Engineer: The target is a plasmid stabilization system protein from Planctomycetota, and the site is a largely helical surface. The binder is an antibody Fv.

Target sequence: MLQPIFTGPARRDLGAIWKHIAADSAEAADRFVDEVDRRIHLLCAQPTQGERDHRVGGCRRVLIGRYLLFYEQAGRELRILRLYHSARRIEKMRLRPDDSP

Starting binder: VH: EVQLQESGPSLVKPSQTLSLTCSVTGDSVENHKWSWIRKFPGNKLEYMGYINFVGHAVYHPSLKSRISITRDTSKNQYYLQLNSVTTEDTATYYCARDGSNYWGQGTSVTVSS VL: DIVLTQSPATLSVTPGDSVSLSCRASQSVSSFLHWYQQKSHESPRLLIKYASTRASGIPSRFSGSGSGTDFTLSINSVETEDFGMYFCQQSNNRSSTFGGGTKLEIK

Backbone model:
Amino acid sequence: MLQPIFTGPARRDLGAIWKHIAADSAEAADRFVDEVDRRIHLLCAQPTQGERDHRVGGCRRVLIGRYLLFYEQAGRELRILRLYHSARRIEKMRLRPDDSP
Amino acid sequence: EVQLQESGPSLVKPSQTLSLTCSVTGDSVENHKWSWIRKFPGNKLEYMGYINFVGHAVYHPSLKSRISITRDTSKNQYYLQLNSVTTEDTATYYCARDGSNYWGQGTSVTVSS
Amino acid sequence: DIVLTQSPATLSVTPGDSVSLSCRASQSVSSFLHWYQQKSHESPRLLIKYASTRASGIPSRFSGSGSGTDFTLSINSVETEDFGMYFCQQSNNRSSTFGGGTKLEIK
């Protein structure tokens, strides 16, 4: 099984999402994070499960609730790149710190 | 590698406060959920509660009035405080990264006069 | 609280037997049901996560099935190191709970 690694941006995304949901329900916020963790566990066992994202080679995405989780495999790691509301325009999103050379 | 180690007293008198520390190496307490679980005589397990990655704690309802789980991110530790203990709190206490194989070895706590 | 009822309480078997351990939840836990093994003098060991996914390093003789309220841990051809306690745990809600355990012992 691959080892999951959150990038700095992905941690910040998850924290912001938690706070957004928790404004209405801390229980619902915890349930969302638990579902994210469950899906990452499945991806670590089968990383090709997500849809390819053509902007970055090797990058894939899965839908979790209302959010897209973007990830890639790097050696023995499954790297979580971003979590992004599915209604936003993804062509404007940065997946990595160095996407804007 | 991730390692967890419980520390604290092995004997506590009734009505006192039990305080335990979990020291974490190889990971940050700002990641994941970090839980306390205890095993009673008779091989029964109780999930006591957790502290999540943003520092929000959740407790078993039967303990809610007397339990506190906190963390210190600068020391990479998290803590259990259980107030007003009775002999029924005698157990082996474990800290764990929730939902994983990363557990401490457990620390035996006896509540007795 | 979600109550997890494990059965049987004790299961006596000969090495080589295949066995099934039951965990029944008082209300749906979806797939948020996990299985642990605990041997004497050891911390619990995660066997199965999310009802059916083996944890890293767990032998293929362990498998899990079920969803909602009825869950099964199966051990195909029990080995001598498999004797000990088995617990189910649900994490469907903030208030996680364990089952009462099943003791697997040599006949």

Analyst: Every structure and outcome here reflects a computed view of the interface, not a lab measurement. H: and L: mark the binder's heavy and light chains, each numbered sequentially, and unprefixed residues are the target's.

At the start, H:Phe53 in CDR-H2 rests against Leu14, Gly15, Trp18 and Val33, with H:Val54 and H:His56 also on Trp18. H:Asn31 hydrogen-bonds to Arg11 and H:Tyr50 to Asp30, while H:Lys33 pairs with Asp34 and L:Arg94 with Asp30. The light chain also covers Arg38 and His41. This design is the current lead until a candidate improves on it.

Engineer: Does H:Tyr50 to Leu, with L:Ser31 to Asp and L:Phe32 to Asn, make binding tighter or looser?

Analyst: Looser, by prediction. L:Asp31 gains a salt bridge to Arg38, but L:Asn32 only grazes that residue, where the phenyl ring lay against both it and Asp34. H:Leu50 cannot hydrogen-bond to Asp30, and H:Phe53 leaves Trp18. Those losses seem to outweigh the gains.

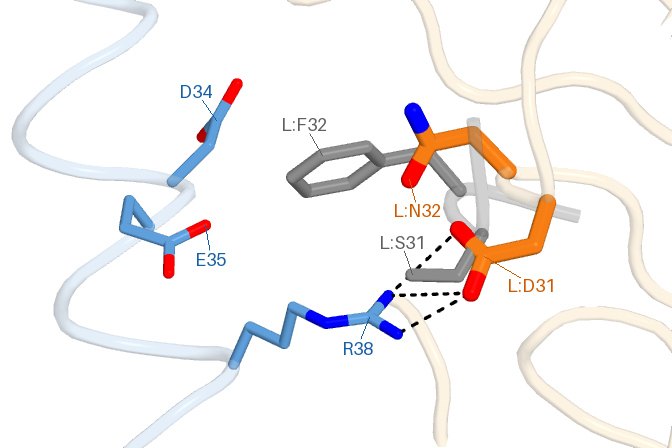
L:Phe32 to Asn and L:Ser31 to Asp, with old side chains gray, new ones orange, and the target's Asp34, Glu35 and Arg38 blue. Only one of the repeated predictions is pictured each time, with dashes for its possible hydrogen bonds; the text counts only contacts that most of the models share.

Engineer: Does H:Asn52 to Trp undermine what the current lead does well?

Analyst: Yes, it weakens predicted binding. The asparagine only brushes Trp18 and Asp30, whereas tryptophan lies against Phe6, Leu14, Val33 and Asp37, with the antibody docked differently. The bulky indole probably doesn't fit the original arrangement.

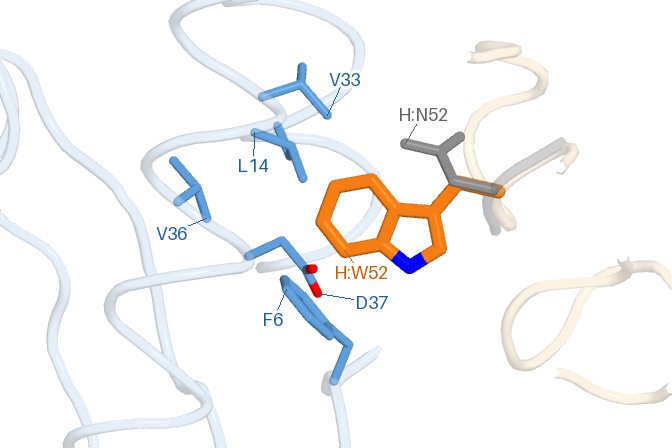
H:Asn52 to Trp near the target's Phe6, Leu14, Val33 and Asp37, with the old binder overlaid on the new pose.

Engineer: Does H:Phe53 to Glu give tighter binding?

Analyst: No, binding is predicted to be far weaker, and no reliable placement emerges. The likely problem is putting a charge where the ring covered the largely nonpolar patch of Leu14, Gly15, Trp18 and Val33.

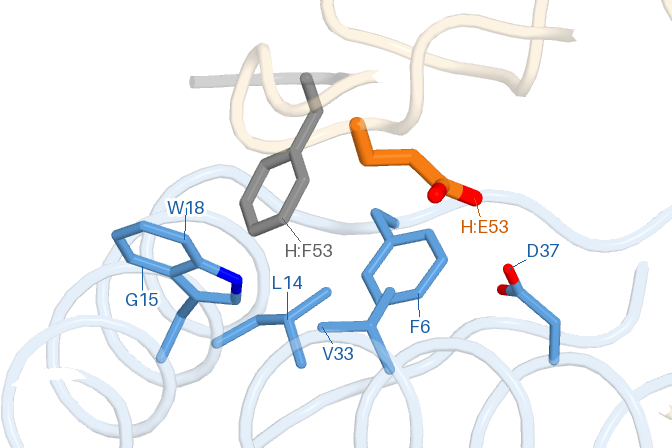
H:Phe53 to Glu, with the target's Leu14, Gly15, Trp18 and Val33.

Engineer: Is binding tighter or looser with H:Phe53 to Tyr, L:Phe32 to Tyr and L:Thr53 to Ile?

Analyst: Neither; it is expected to be about the same, so the current lead stays. H:Tyr53 trades Gly15 and Trp18 for Phe6 and a hydrogen bond to Asp37. L:Tyr32 bonds to Glu35, L:Ile53 leaves His41 and skims Leu42, and H:Tyr50 loses its bond to Asp30. Gains and losses may be cancelling.

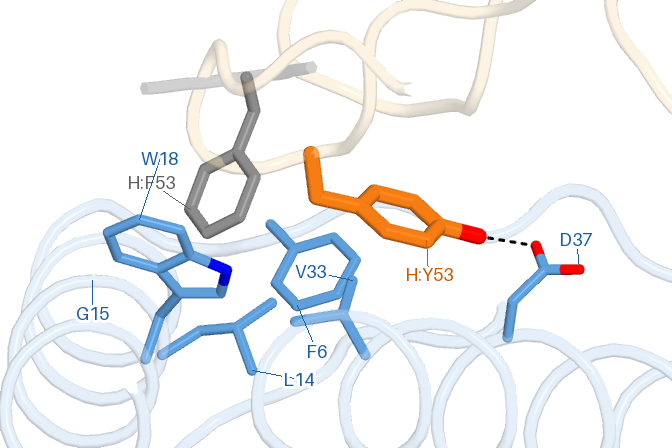
H:Phe53 to Tyr, with the target's Phe6, Leu14, Trp18, Val33 and Asp37.

Engineer: Do H:Asn31 to Ser, H:His56 to Arg and H:Ala57 to Thr undercut the current lead?

Analyst: Yes, severely in the prediction. Previously H:Asn31 bonded to Arg11, H:His56 leaned on Trp18, and H:Ala57 had no lasting contact. The new complex is too uncertain to show which change is responsible.

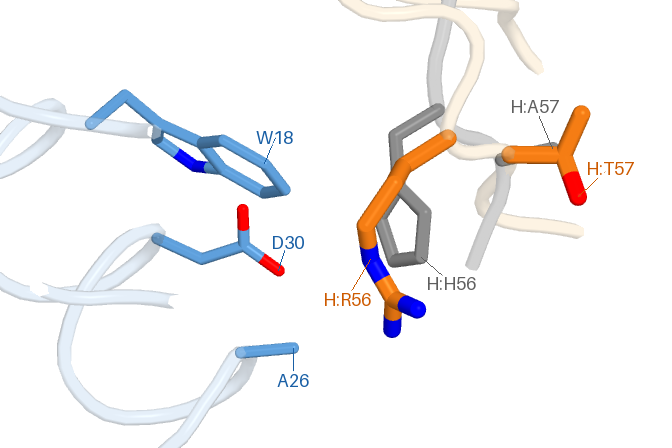
H:His56 to Arg and H:Ala57 to Thr, with the target's Trp18, Ala26 and Asp30.

Engineer: Does a candidate with H:His56 to Asn, L:Tyr50 to Arg and L:Ser91 to Ala bind more tightly?

Analyst: No, modelled binding is much weaker, with no dependable docking. L:Ser91 hardly reached Asp34, but the other changes remove rings from Trp18 and from Arg38 and His41. An arginine facing Arg38 may also be repelled.

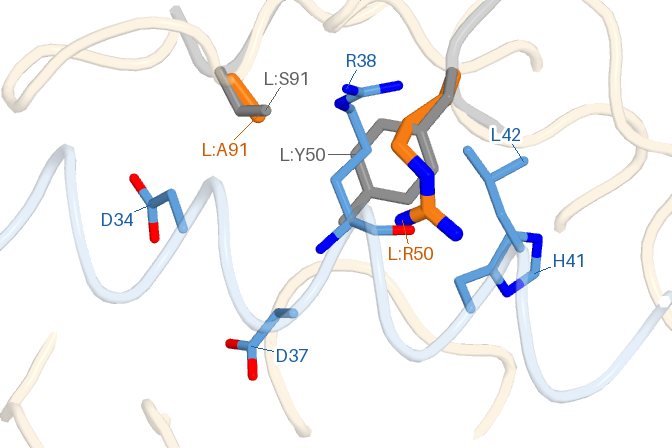
L:Tyr50 to Arg and L:Ser91 to Ala, overlaid on the earlier pose, with the target's Asp34, Arg38 and His41.

Engineer: Do H:Asn31 to Ser, L:Phe32 to Tyr and L:Ser95 to Pro tighten or loosen binding?

Analyst: They tighten predicted binding, and this candidate becomes the current lead. L:Tyr32 keeps the ring against Asp34 and Arg38 and adds a hydrogen bond to Glu35, as its hydroxyl allows. H:Ser31 holds Arg11 through a backbone hydrogen bond. L:Pro95, like the serine, makes no steady contact but may stiffen CDR-L3, where L:Arg94 switches its salt bridge from Asp30 to Asp34. No single change can be credited.

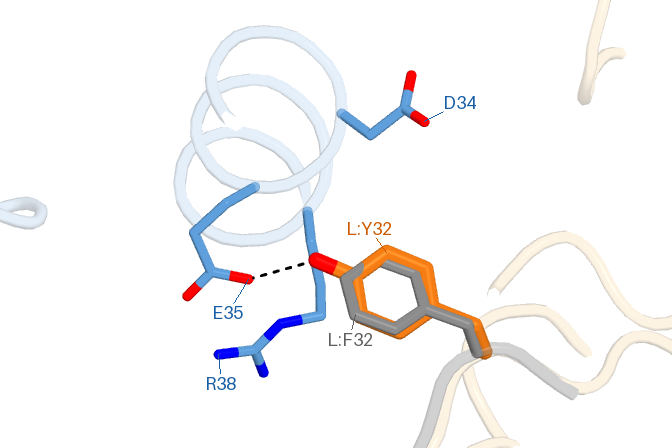
L:Phe32 to Tyr, with the target's Asp34, Glu35 and Arg38.

Engineer: Do H:Phe53 to Tyr, L:Thr53 to His and L:Arg94 to Gly undermine this new lead?

Analyst: Yes, expected binding falls sharply, and the antibody's position becomes uncertain. Glycine removes the salt bridge to Asp34 and may loosen the loop, while the other changes alter side chains facing the Trp18 patch and His41. Any of them could contribute.

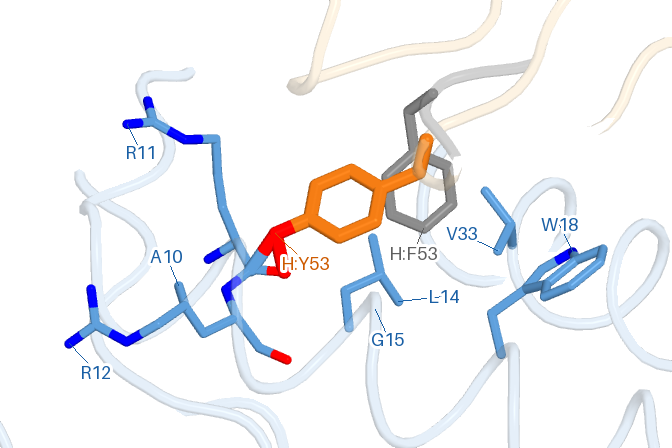
H:Phe53 to Tyr, with the target's Arg11, Leu14, Gly15, Trp18 and Val33.

Engineer: Does H:Phe53 to Tyr alone give tighter binding?

Analyst: No, computed binding is weaker. The ring keeps Leu14 and Val33 but leaves Gly15 and Trp18 for Phe6 and Asp37, hydrogen-bonding to the latter. Satisfying the hydroxyl apparently draws the ring out of a better seat.

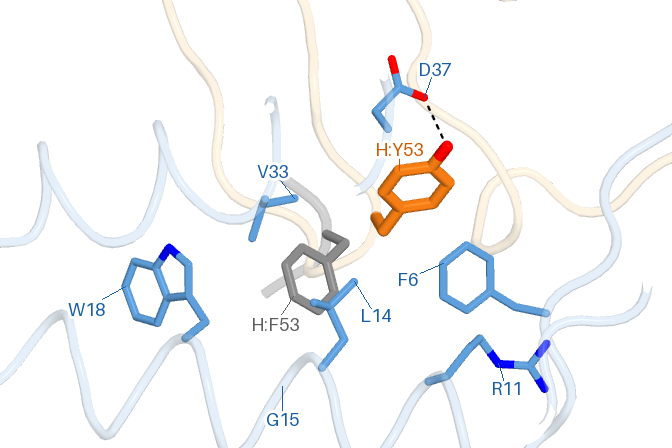
H:Phe53 to Tyr, with the target's Phe6, Gly15, Trp18 and Asp37.

Engineer: Does L:Tyr50 to Asn make binding tighter or looser?

Analyst: Far looser, in the prediction. Tyrosine lay against Arg38 and His41, while asparagine meets only Leu42. Elsewhere, L:Tyr32 loses its bond to Glu35, H:Phe53 leaves Trp18, and H:Tyr50 moves from Asp30 to Asp34. This CDR-L2 ring seems to help position both chains.

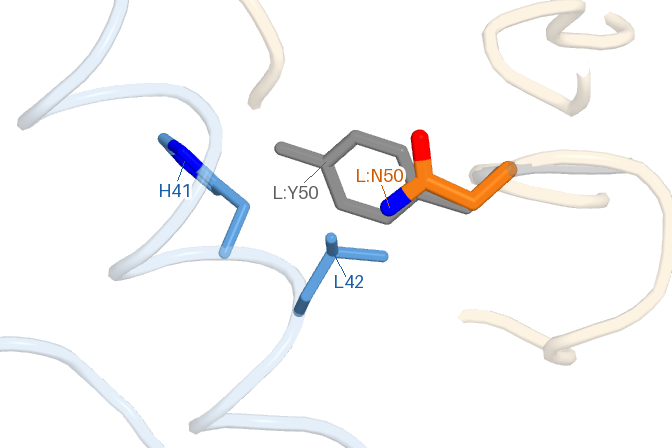
L:Tyr50 to Asn near the target's His41 and Leu42, with the old binder overlaid on the new pose.

Engineer: Does L:Thr53 to Ile undermine the current lead?

Analyst: No, it builds on it, improving predicted binding, and is carried forward. Isoleucine keeps threonine's contact with His41 and extends to Leu42, a natural partner for a larger nonpolar side chain. Nearby, Asp37 gains a salt bridge from L:Lys49, plus a hydrogen bond and packing from L:Tyr50, so the whole loop probably sits better.

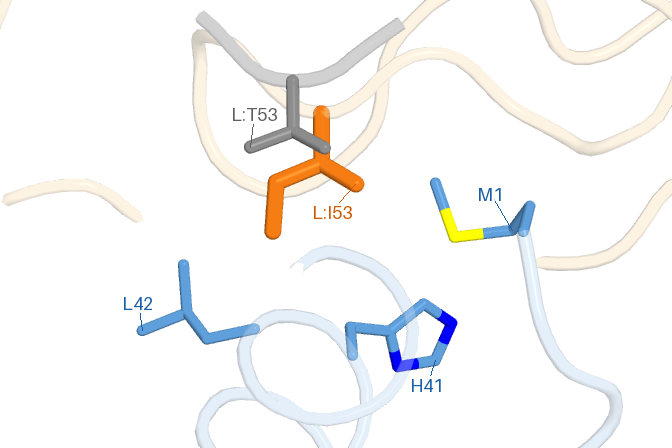
L:Thr53 to Ile, with the target's Met1, His41 and Leu42.

Engineer: Is binding tighter with H:Lys33 to His, L:Lys49 to Asn and L:Asn92 to Asp?

Analyst: No, it is modelled as weaker. The lysines' salt bridges to Asp34 and Asp37 vanish. H:His33 still touches those acids and Val33, but L:Asn49 has no stable partner. L:Asp92 gives up a backbone hydrogen bond to Arg31, and the antibody shifts. Making the binder more negative likely suits this acidic stretch poorly.

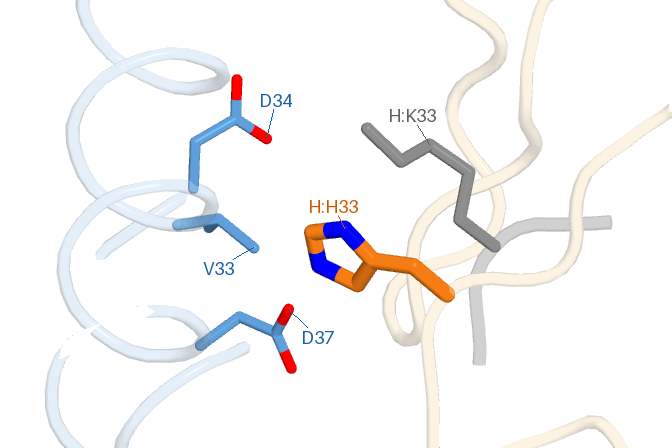
H:Lys33 to His, with the target's Val33, Asp34 and Asp37.

Engineer: With L:Ile53 in place, does H:Phe53 to Tyr tighten or loosen binding?

Analyst: It loosens predicted binding greatly. Tyrosine again turns toward Phe6 and Asp37, abandoning Arg11, Gly15 and Trp18. As the antibody shifts, H:Tyr50 loses Asp30 and L:Tyr32 loses Asp34. The light chain already engages Asp37 in this lead, so competition for it might explain the larger cost.

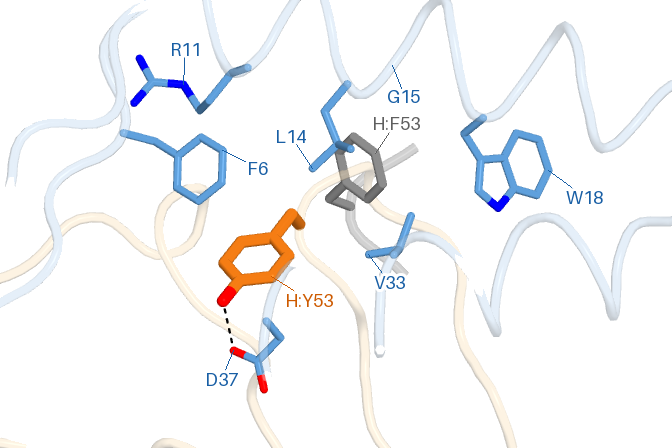
H:Phe53 to Tyr, with the target's Phe6, Arg11, Gly15, Trp18 and Asp37.

Engineer: Do H:Asn52 to Arg, H:Phe53 to Ile and H:Val54 to Asp work against the current lead?

Analyst: Yes, computed binding is far poorer, with no trustworthy arrangement. In the current lead, H:Asn52 hydrogen-bonds to Asp30 and its two neighbours cover Trp18. Removing the ring and flanking its position with charges plausibly spoils that nonpolar fit.

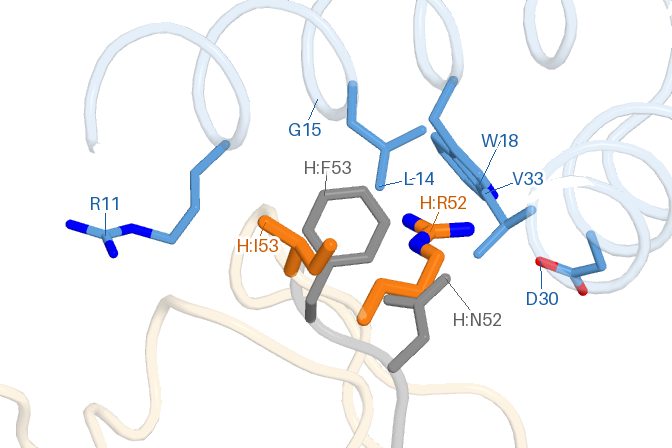
H:Phe53 to Ile and H:Asn52 to Arg, with the target's Leu14, Trp18, Asp30 and Val33.

Engineer: Do H:Asn52 to Val, L:Tyr32 to Trp and L:Asn93 to Asp give tighter binding?

Analyst: No, weaker binding is expected. H:Val52 touches Trp18 instead of bonding to Asp30, and L:Trp32 covers Asp34, Glu35 and Arg38 without tyrosine's hydrogen bond. L:Asp93 loses a faint contact with Arg31, while L:Lys49 and L:Tyr50 release Asp37. Extra packing doesn't appear to replace the polar links.

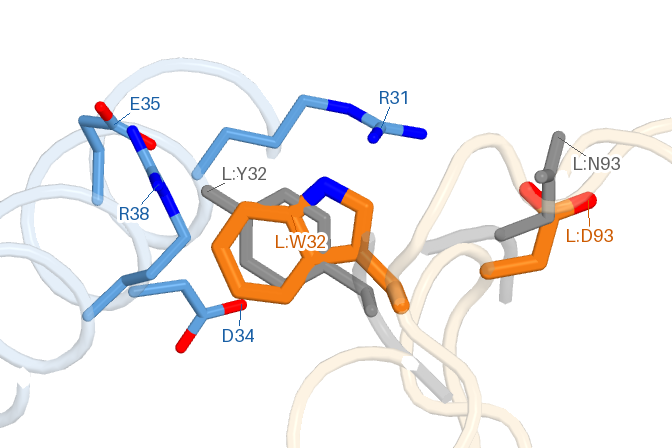
L:Tyr32 to Trp and L:Asn93 to Asp, with the target's Arg31, Asp34, Glu35 and Arg38.

Engineer: Is binding tighter or looser with H:Phe53 to Tyr, H:His56 to Arg and L:Ser91 to Asp?

Analyst: Neither; it is predicted to keep pace, so the current lead stays. The antibody shifts, H:Tyr53 bonds to Asp37, and H:Tyr50 and H:Asn52 let go of Asp30. However, H:Arg56 forms a salt bridge with Asp30 while staying on Trp18, and L:Asp91 gains a backbone hydrogen bond to Arg38. Together they may offset the tyrosine's cost.

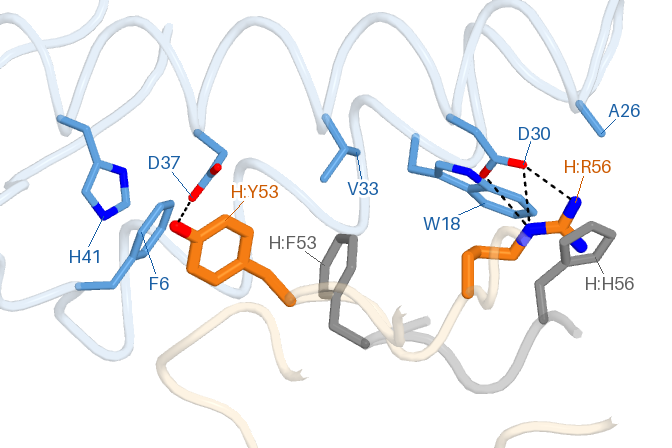
H:Phe53 to Tyr and H:His56 to Arg, with the target's Phe6, Trp18, Asp30 and Asp37.

Engineer: Do H:Val54 to Ile, L:Tyr50 to Gln and L:Ile53 to Trp undermine the current lead?

Analyst: Yes, modelled binding drops steeply. H:Ile54 adds Leu14 and Gly15 to its Trp18 contact, but L:Gln50 exchanges Asp37, Arg38 and His41 for Leu42. L:Trp53 moves from His41 and Leu42 to Met1, Ala45 and Gln46 as the antibody shifts. Losing L:Tyr50 is a likely contributor, given the asparagine result there.

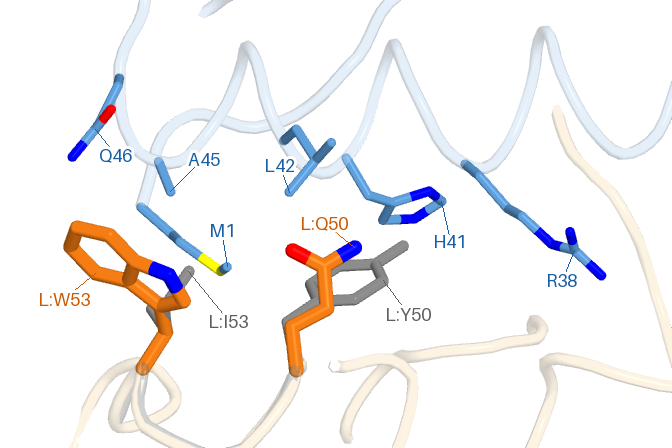
L:Tyr50 to Gln and L:Ile53 to Trp near the target's Met1, His41, Leu42 and Gln46, with the old binder overlaid on the new pose.

Engineer: Does a candidate with H:Phe53 to Asn, L:Asn93 to Leu and L:Arg94 to Ala bind more tightly?

Analyst: No, predicted binding is much weaker. Small, polar H:Asn53 scarcely reaches Gly15, vacating the ring's patch. L:Ala94 loses the Glu27 contact and Asp30 salt bridge that arginine makes in this lead. L:Leu93 grazes Arg31 as before, so the other two changes are likelier causes.

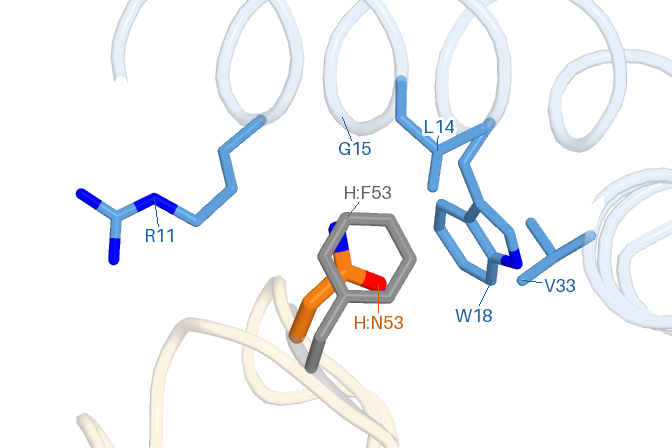
H:Phe53 to Asn, with the target's Arg11, Leu14, Gly15, Trp18 and Val33.

Engineer: Which design is best overall?

Analyst: The one carrying H:Asn31 to Ser, L:Phe32 to Tyr, L:Ser95 to Pro and L:Thr53 to Ile. It is predicted to bind far better than the start, with moderate confidence in its interface.

Final binder: VH: EVQLQESGPSLVKPSQTLSLTCSVTGDSVESHKWSWIRKFPGNKLEYMGYINFVGHAVYHPSLKSRISITRDTSKNQYYLQLNSVTTEDTATYYCARDGSNYWGQGTSVTVSS VL: DIVLTQSPATLSVTPGDSVSLSCRASQSVSSYLHWYQQKSHESPRLLIKYASIRASGIPSRFSGSGSGTDFTLSINSVETEDFGMYFCQQSNNRPSTFGGGTKLEIK

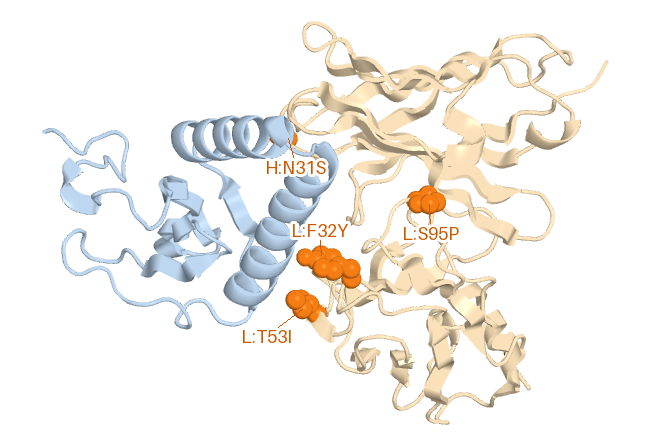
The whole final complex, with the target pale blue, the binder pale orange, and side chains that differ from the start as orange spheres.

Engineer: What does this target want from a binder?

Analyst: The predictions favor aromatic anchors on both chains: H:Phe53 on the Leu14, Gly15, Trp18 and Val33 patch, and L:Tyr50 across Asp37, Arg38 and His41. They also favor nonpolar L:Ile53 against His41 and Leu42. Single changes support all three.

Between the anchors, they favor positive charges and hydrogen-bond donors facing the target's acids: H:Tyr50, H:Asn52 and L:Arg94 at Asp30, H:Lys33 at Asp34, L:Tyr32 at Glu35, and L:Lys49 at Asp37. That evidence comes mostly from combined changes, so it is less certain.

They disfavor polar replacements for H:Phe53, where even tyrosine only breaks even alongside other changes. They also argue against swapping L:Tyr50 for an amide, putting bulk at H:Asn52, or stripping the lysines. New contacts seldom help when they come with a displaced anchor.